The target is the PurS subunit of phosphoribosylformylglycinamidine synthase from Alphaproteobacteria.

Target sequence: MTIDVIIDIFPKKEVLNPETEAVKKTLSNLGYKNIDELVLSKQIKLSFKNLNEEDCIYQSKLMCDQILVNTNIQDYEISLLKKD

Starting antibody Fv, its heavy (H:) and light (L:) chains each numbered sequentially: VH: EVQLQQSGPELVQPGASVKISCKTSGYSFLLKFIHWVKQSHGKSLEWIGGINIDTDKTSYKQSFKDKATLTVDKSSSTAYMELNSLTSEDSAVYYCATIGLVYWGQGTLVTVSA VL: DILLTQSPAILSVSPGERVSFSCRASQSVDNFLHWFQQRINGSPRLLIEYASNLASGIPSRFSGSGSGTDFTLTINSVESEDIADYYCQQNYNGIYTFGSGTKLEIK

A model of the two together, with the target as the first chain:
Amino acid sequence: MTIDVIIDIFPKKEVLNPETEAVKKTLSNLGYKNIDELVLSKQIKLSFKNLNEEDCIYQSKLMCDQILVNTNIQDYEISLLKKD
Amino acid sequence: EVQLQQSGPELVQPGASVKISCKTSGYSFLLKFIHWVKQSHGKSLEWIGGINIDTDKTSYKQSFKDKATLTVDKSSSTAYMELNSLTSEDSAVYYCATIGLVYWGQGTLVTVSA
Amino acid sequence: DILLTQSPAILSVSPGERVSFSCRASQSVDNFLHWFQQRINGSPRLLIEYASNLASGIPSRFSGSGSGTDFTLTINSVESEDIADYYCQQNYNGIYTFGSGTKLEIK
């Protein structure tokens, strides 16, 4: 039995993100004037064997805190991937 | 900021039922499951059961299957536990908690009058 | 049910001493063993998750070790604020069990 988890990793709102600022500037130079907010994020998919949903979520949180996320400059969200 | 706010103390008669609420605030994946824990005076903690907020699926400790009923109202972000057929042995503090038991409510004292 | 046996029931130590709490499971729980602190009139507070991982915001004087059936919580140098009851908790296979607790007293 397999459970899939999605981890979305994105910059903290209060932390300046140089890549985001560069993309925003480039889009402005190309004429896109109505963008209110731009966020660059990363997604990680994990597949777990023989582990219940709650522990899949919680162990993913620990992985984020330990290595997958720089919690000084990033936030993350964890969700279960629904299967059809 | 994740917070779990429980309903206030209950003084009830034997044989009655009581419904305790646990209102969650903040957005976190840890809120996807809510657990309920009993603590009788001077005794250890005892897991009652848990509920998946998205699916309403429940799990119960066997000893509580006929005592407790867990529900959720997603529109108000509130989980509920109902205890039926109360006896003095049900007098305790009842807590709600998140996945991993990371965040806890403040507890709800239930006192069943003799 | 998986039983968690905590010993001793009461620990009485002086400030600054090293103290260890024991938790033994009736069958293997791998590393699905967690430690909680409960001060008088307070809600439980997560200290150690998955046997040895220090929970967020917990002072580094707390540590956990063990796997399988034998687990230890250690406070390297006890402080007066550590007066509390300490519980181990397991969730192997999705059913939650708590130990009977160990009360820490400070002289």

All structures and binding outcomes here come from computational prediction, and none is measured.

## Step 1: L:E49 and L:G94

Framework residue L:E49 hydrogen-bonds to target Y58 and lies against Y58 and L62, while L:G94 grazes target N52. Does the variant with L:E49->R and L:G94->M bind more tightly than the starting design, our first parent sequence?

Prediction: No, far less tightly. No reliable bound structure emerges. Arginine's length and opposite charge may be responsible, or methionine may strain CDR-L3.

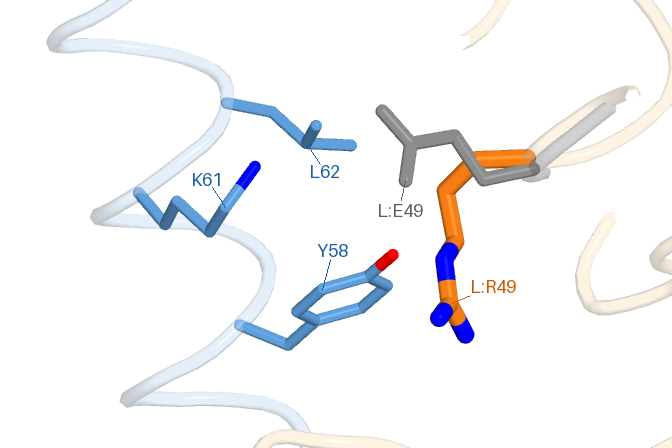
L:E49->R overlaid on the parent's pose near target Y58, K61 and L62, with the old side chain gray, the new one orange and target residues blue. These views use one predicted model apiece and draw its polar contacts as dashes; the description keeps to bonds found in a majority of the models.

## Step 2: H:K32 and L:Y96

H:K32 has no lasting target contact, and L:Y96 only brushes target E54. Do H:K32->F and L:Y96->D make the association less stable?

Prediction: Yes, much less stable. The binder's placement becomes uncertain. Aspartate near the acidic E54 could be repelled, though the phenylalanine may also contribute.

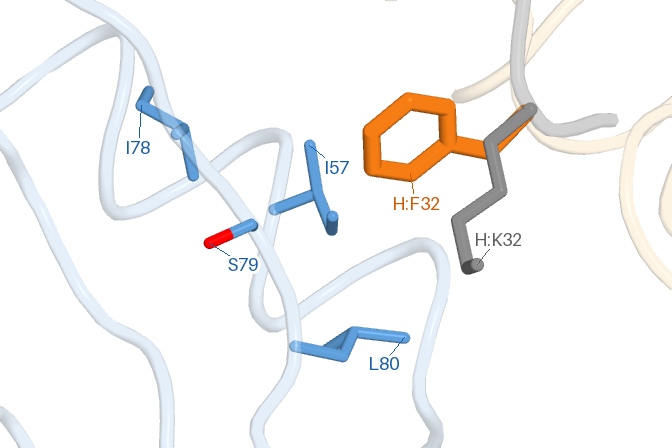
H:K32->F with target I57, I78, S79 and L80.

## Step 3: H:G100 and L:N93

H:G100 in CDR-H3 skims target Y58, and L:N93 makes no consistent contact. Will H:G100->S and L:N93->A let the binder engage more strongly?

Prediction: No, less strongly. The serine rests on Y58 and the alanine grazes target N52. H:F33 gains target I57 while H:F29 loses target E77. These shifts do not explain the decline.

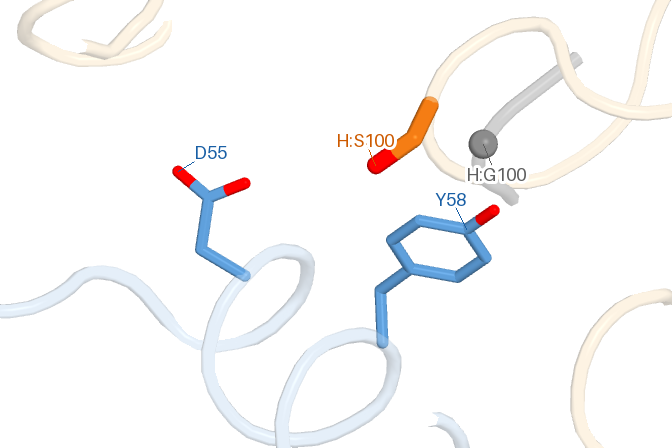
H:G100->S with target D55 and Y58.

## Step 4: L:Y50 and L:G94

L:Y50 in CDR-L2 hydrogen-bonds to target D55 and sits against Y58, Q59 and L62, whereas L:G94 hardly reaches target N52. Are L:Y50->W and L:G94->L harmful or helpful to the complex?

Prediction: Very harmful. The complex cannot be modelled with confidence. Tryptophan lacks the hydroxyl that suits D55, but this is also another setback involving loss of L:G94, so either substitution could be the cause.

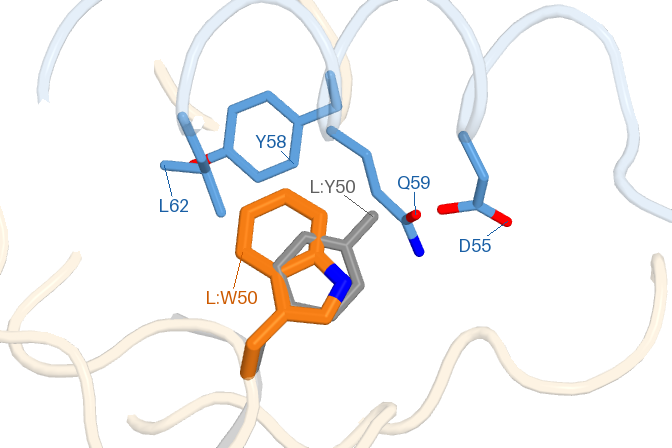
L:Y50->W overlaid on the parent's pose near target D55, Y58, Q59 and L62.

## Step 5: H:F29 and H:V102

H:F29 in CDR-H1 nestles among target I57, K61, Y76, E77 and I78, and H:V102 touches target Y58. Do H:F29->L and H:V102->E make this a better binder?

Prediction: No, a worse one, with no dependable pose. Leucine may underfill the space between the target's helix and strand, and glutamate may be a poor neighbour for the Y58 ring.

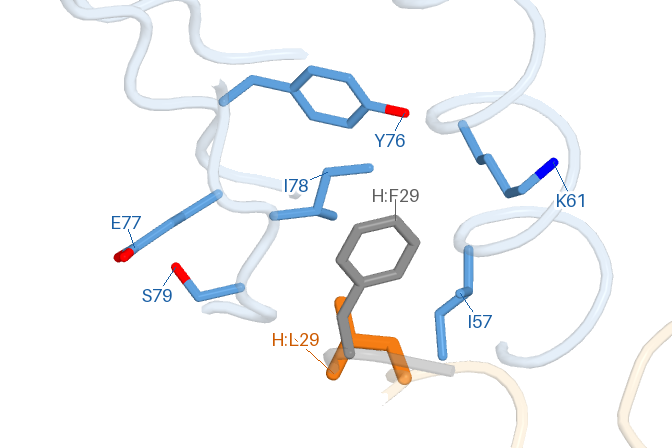
H:F29->L with target I57, K61 and Y76 through S79.

## Step 6: H:F33 and H:G100

H:F33 lies against target E54, and H:G100 makes glancing contact with target Y58. Does the variant with H:F33->Y and H:G100->M bind more tightly than the parent sequence?

Prediction: Yes, more tightly, and it becomes the parent sequence. The tyrosine keeps E54 and adds packing and a hydrogen bond with target E53, while the methionine settles on Y58. L:Y50 closes on target D55, although H:I99 loses Y58 and H:F29 loses target E77. A donor for the carboxylate and nonpolar cover for the ring could both help.

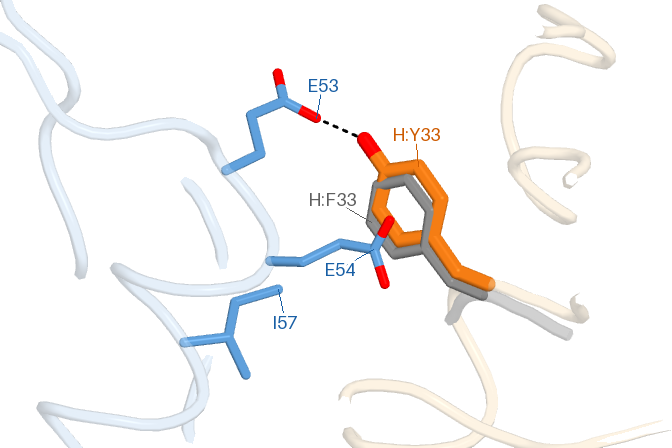
H:F33->Y with target E53, E54 and I57.

## Step 7: H:Y33 and L:F32

H:Y33 hydrogen-bonds to target E53 and touches E53 and E54, while L:F32 in CDR-L1 covers target L51 and D55. Do H:Y33->W and L:F32->Y make the association less stable?

Prediction: Yes, less stable. The tryptophan retains only E54. The new tyrosine keeps L51 and D55 and adds a hydrogen bond to target Q59, but L:Y50 packs less closely on D55. Losing E53 plausibly outweighs the gain.

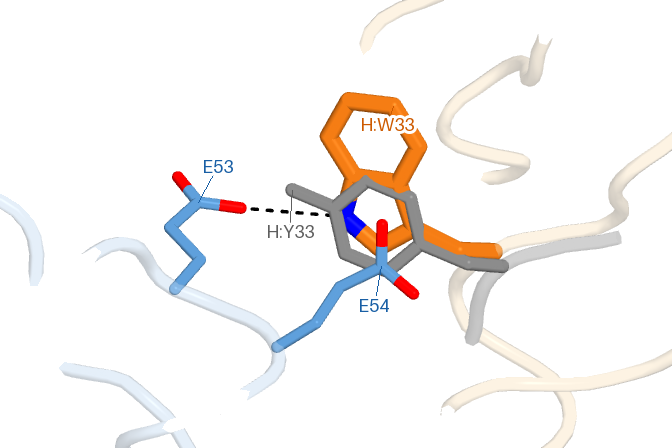
H:Y33->W with target E53 and E54.

## Step 8: H:I99 and L:F32

H:I99 in CDR-H3 presses against target E54 and I57, and L:F32 against target L51 and D55. Will H:I99->F and L:F32->W let the binder engage more strongly?

Prediction: No, far less strongly. No trustworthy binding arrangement is found. Both substitutions enlarge side chains already in contact with the target, so crowding at either site is a likely cause.

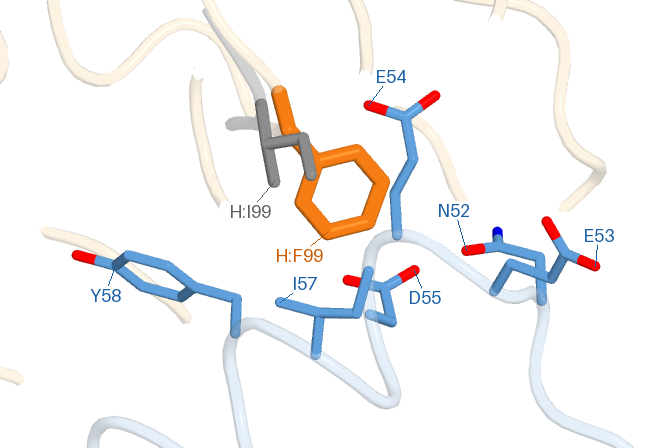
H:I99->F overlaid on the parent's pose near target N52 through D55, I57 and Y58.

## Step 9: L:N91

L:N91 in CDR-L3 hydrogen-bonds to target D55. Is L:N91->F harmful or helpful to the complex?

Prediction: Harmful. Phenylalanine only brushes D55, and L:F32 loses that residue too. H:I99 takes up target Y58 as H:L30 leaves it, and H:M100 gains packing and a backbone hydrogen bond with target E54. These gains apparently cannot make up for depriving the aspartate of its amide partner.

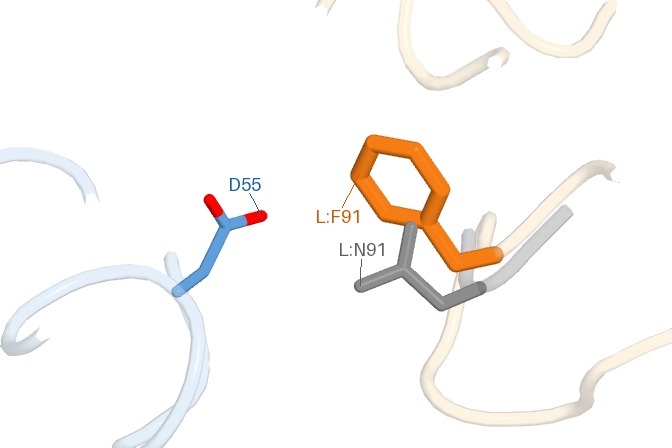
L:N91->F with target D55.

## Step 10: H:V102 and L:E49

H:V102 touches target Y58, while L:E49 hydrogen-bonds to Y58 and contacts both it and target L62. Do H:V102->Y and L:E49->P make this a better binder?

Prediction: Yes, they do, and both enter the parent sequence. The tyrosine spans Y58 and target K61, and the proline keeps Y58 and L62 without the hydrogen bond. H:K32 reaches target L80, and L:N53 meets L62 and hydrogen-bonds to target Q66, though H:L30 leaves Y58. A compact, uncharged proline may let the helix sit closer, but its share cannot be separated from the tyrosine's.

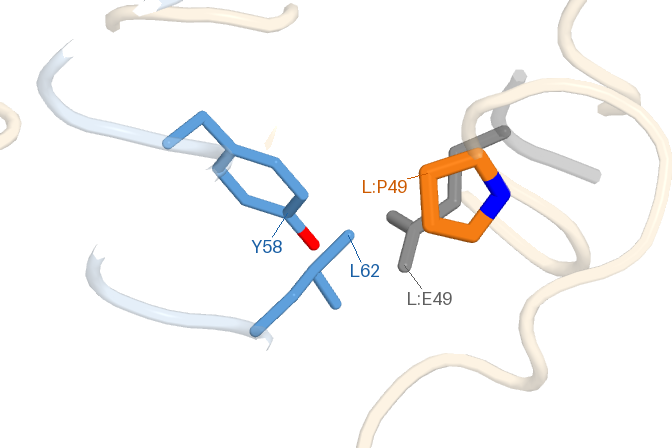
L:E49->P with target Y58 and L62.

## Step 11: L:P49

L:P49 rests against target Y58 and L62. Does the L:P49->M variant bind more tightly than the parent sequence?

Prediction: No, far less tightly. Methionine touches the same residues, while H:L30 regains Y58 and H:K32 loses target L80. The contacts hardly account for so large a drop. Proline's compactness or rigidity may be what matters.

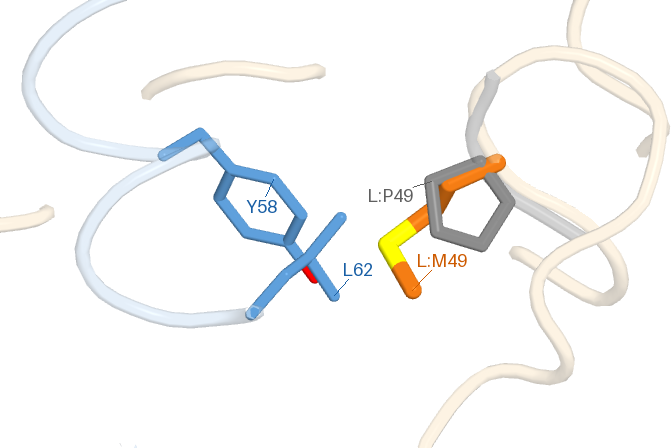
L:P49->M with target Y58 and L62.

## Step 12: H:Y102

H:Y102 in CDR-H3 lies across target Y58 and K61. Does H:Y102->H make the association less stable?

Prediction: No, it becomes more stable, and this variant is the new parent sequence. Histidine gives up K61 but stays against Y58 and hydrogen-bonds to it. H:L30 and H:I99 both contact Y58 as L:Y50 releases it. The smaller ring probably supplies the polar partner Y58 has lacked since L:E49 was replaced.

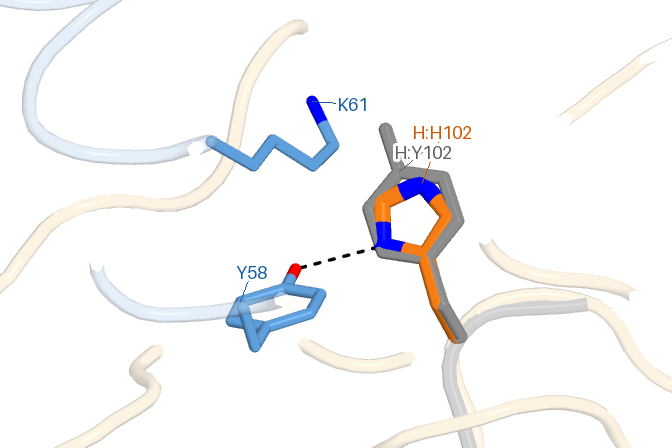
H:Y102->H with target Y58 and K61.

## Step 13: L:P49 and L:Y96

L:P49 contacts target Y58 and L62, and L:Y96 skims target E54. Will L:P49->F and L:Y96->F let the binder engage more strongly?

Prediction: No, far less strongly. Both positions keep their partners and L:Y50 returns to Y58, but H:F29 loses target I57 and K61, and H:K32 moves from target L80 to I57. Bulk at L:49 may shift the whole binder, consistent with step 11, although the missing hydroxyl at L:96 could also matter.

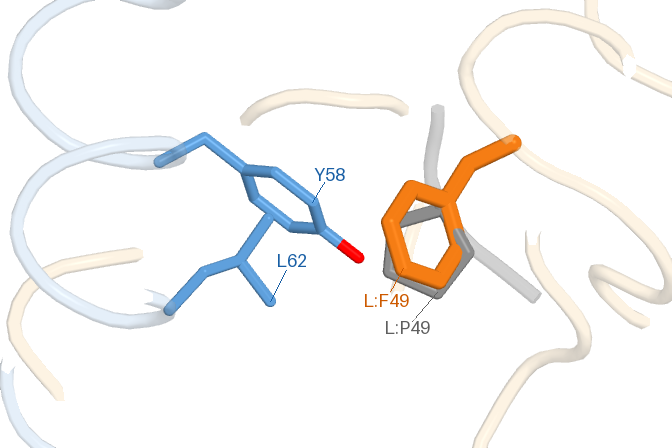
L:P49->F with target Y58 and L62.

## Step 14: H:L30 and H:Y33

H:L30 in CDR-H1 touches target Y58 and K61, while H:Y33 contacts target E53 and E54 and hydrogen-bonds to E53. Are H:L30->H and H:Y33->W harmful or helpful to the complex?

Prediction: Very harmful. Histidine keeps only K61, tryptophan keeps only E54, and H:K32 loses target L80. H:M100 gains E54, including a backbone hydrogen bond, and L:Y50 gains Y58. Losing E53 probably costs again, perhaps compounded by weaker nonpolar contact at H:30.

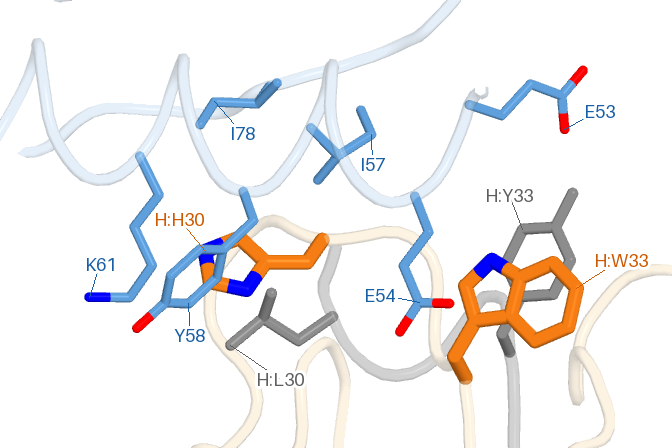
H:Y33->W and H:L30->H with target E53, E54, I57, Y58, K61 and I78.

## Step 15: Rings at H:30 and H:33

H:L30 still borders target Y58 and K61, and H:Y33 lies along target E53 and E54, hydrogen-bonded to E53. Do H:L30->F and H:Y33->F make this a better binder?

Prediction: No, a worse one. Both phenylalanines preserve the packing, but the E53 hydrogen bond disappears and H:K32 loses target L80. This points to the tyrosine hydroxyl, without excluding an effect of the larger H:30.

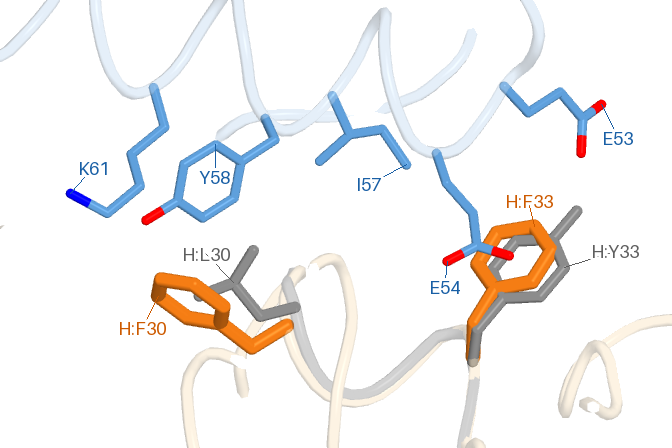
H:Y33->F and H:L30->F with target E53, E54, I57, Y58 and K61.

## Step 16: H:I99

H:I99 fits against target E54, I57 and Y58. Does the H:I99->G variant bind more tightly than the parent sequence?

Prediction: No, far less tightly. Glycine merely grazes E54, and H:K32 loses target L80. H:Y33 reaches I57, H:N52 hydrogen-bonds to target E53, and the H:M100 backbone bonds to E54. These additions seem unable to offset a hollow at the centre of the interface.

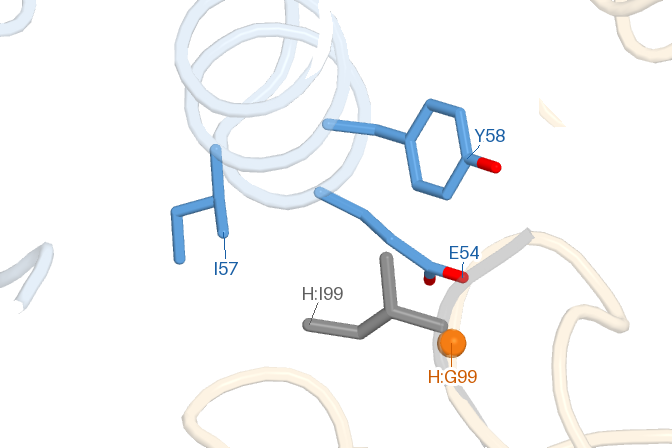
H:I99->G with target E54, I57 and Y58.

## What the target wants

The best design comes from step 12 and carries H:F33->Y, H:G100->M, H:V102->H and L:E49->P. It has a confidently modelled interface and is predicted to bind far better than the start.

Final sequence: VH: EVQLQQSGPELVQPGASVKISCKTSGYSFLLKYIHWVKQSHGKSLEWIGGINIDTDKTSYKQSFKDKATLTVDKSSSTAYMELNSLTSEDSAVYYCATIMLHYWGQGTLVTVSA VL: DILLTQSPAILSVSPGERVSFSCRASQSVDNFLHWFQQRINGSPRLLIPYASNLASGIPSRFSGSGSGTDFTLTINSVESEDIADYYCQQNYNGIYTFGSGTKLEIK

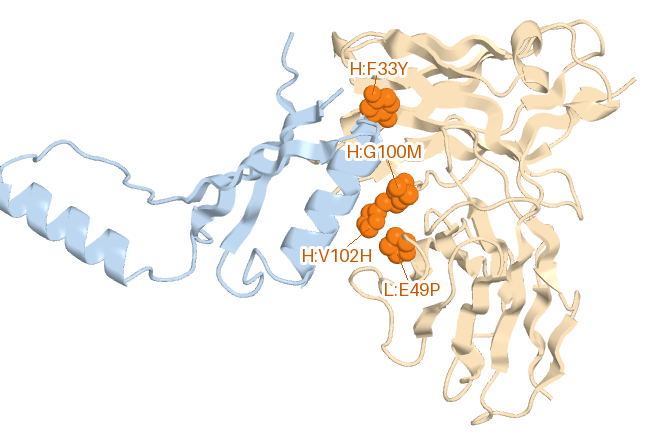
The whole final complex, with the target pale blue, the binder pale orange and side chains that differ from the start as orange spheres.

The predictions favor hydrogen-bond donors along the acidic end of the target's helix: H:Y33 for E53, H:H35 (never varied) for E54, and L:Y50 and L:N91 for D55. Around target Y58 they favor nonpolar side chains at H:L30, H:I99 and H:M100, a small polar ring at H:H102, and compact L:P49, which also meets target L62. H:F29 supplies an aromatic ring between helix and strand, L:F32 covers target L51, and L:N53 hydrogen-bonds to target Q66.

The clearest things to avoid, each tested alone, are methionine at L:49, phenylalanine at L:91 and glycine at H:99. Paired substitutions also argue, less firmly, against removing the H:Y33 hydroxyl, enlarging H:I99, L:F32 or L:Y50, replacing L:G94, and placing an acidic residue near target E54.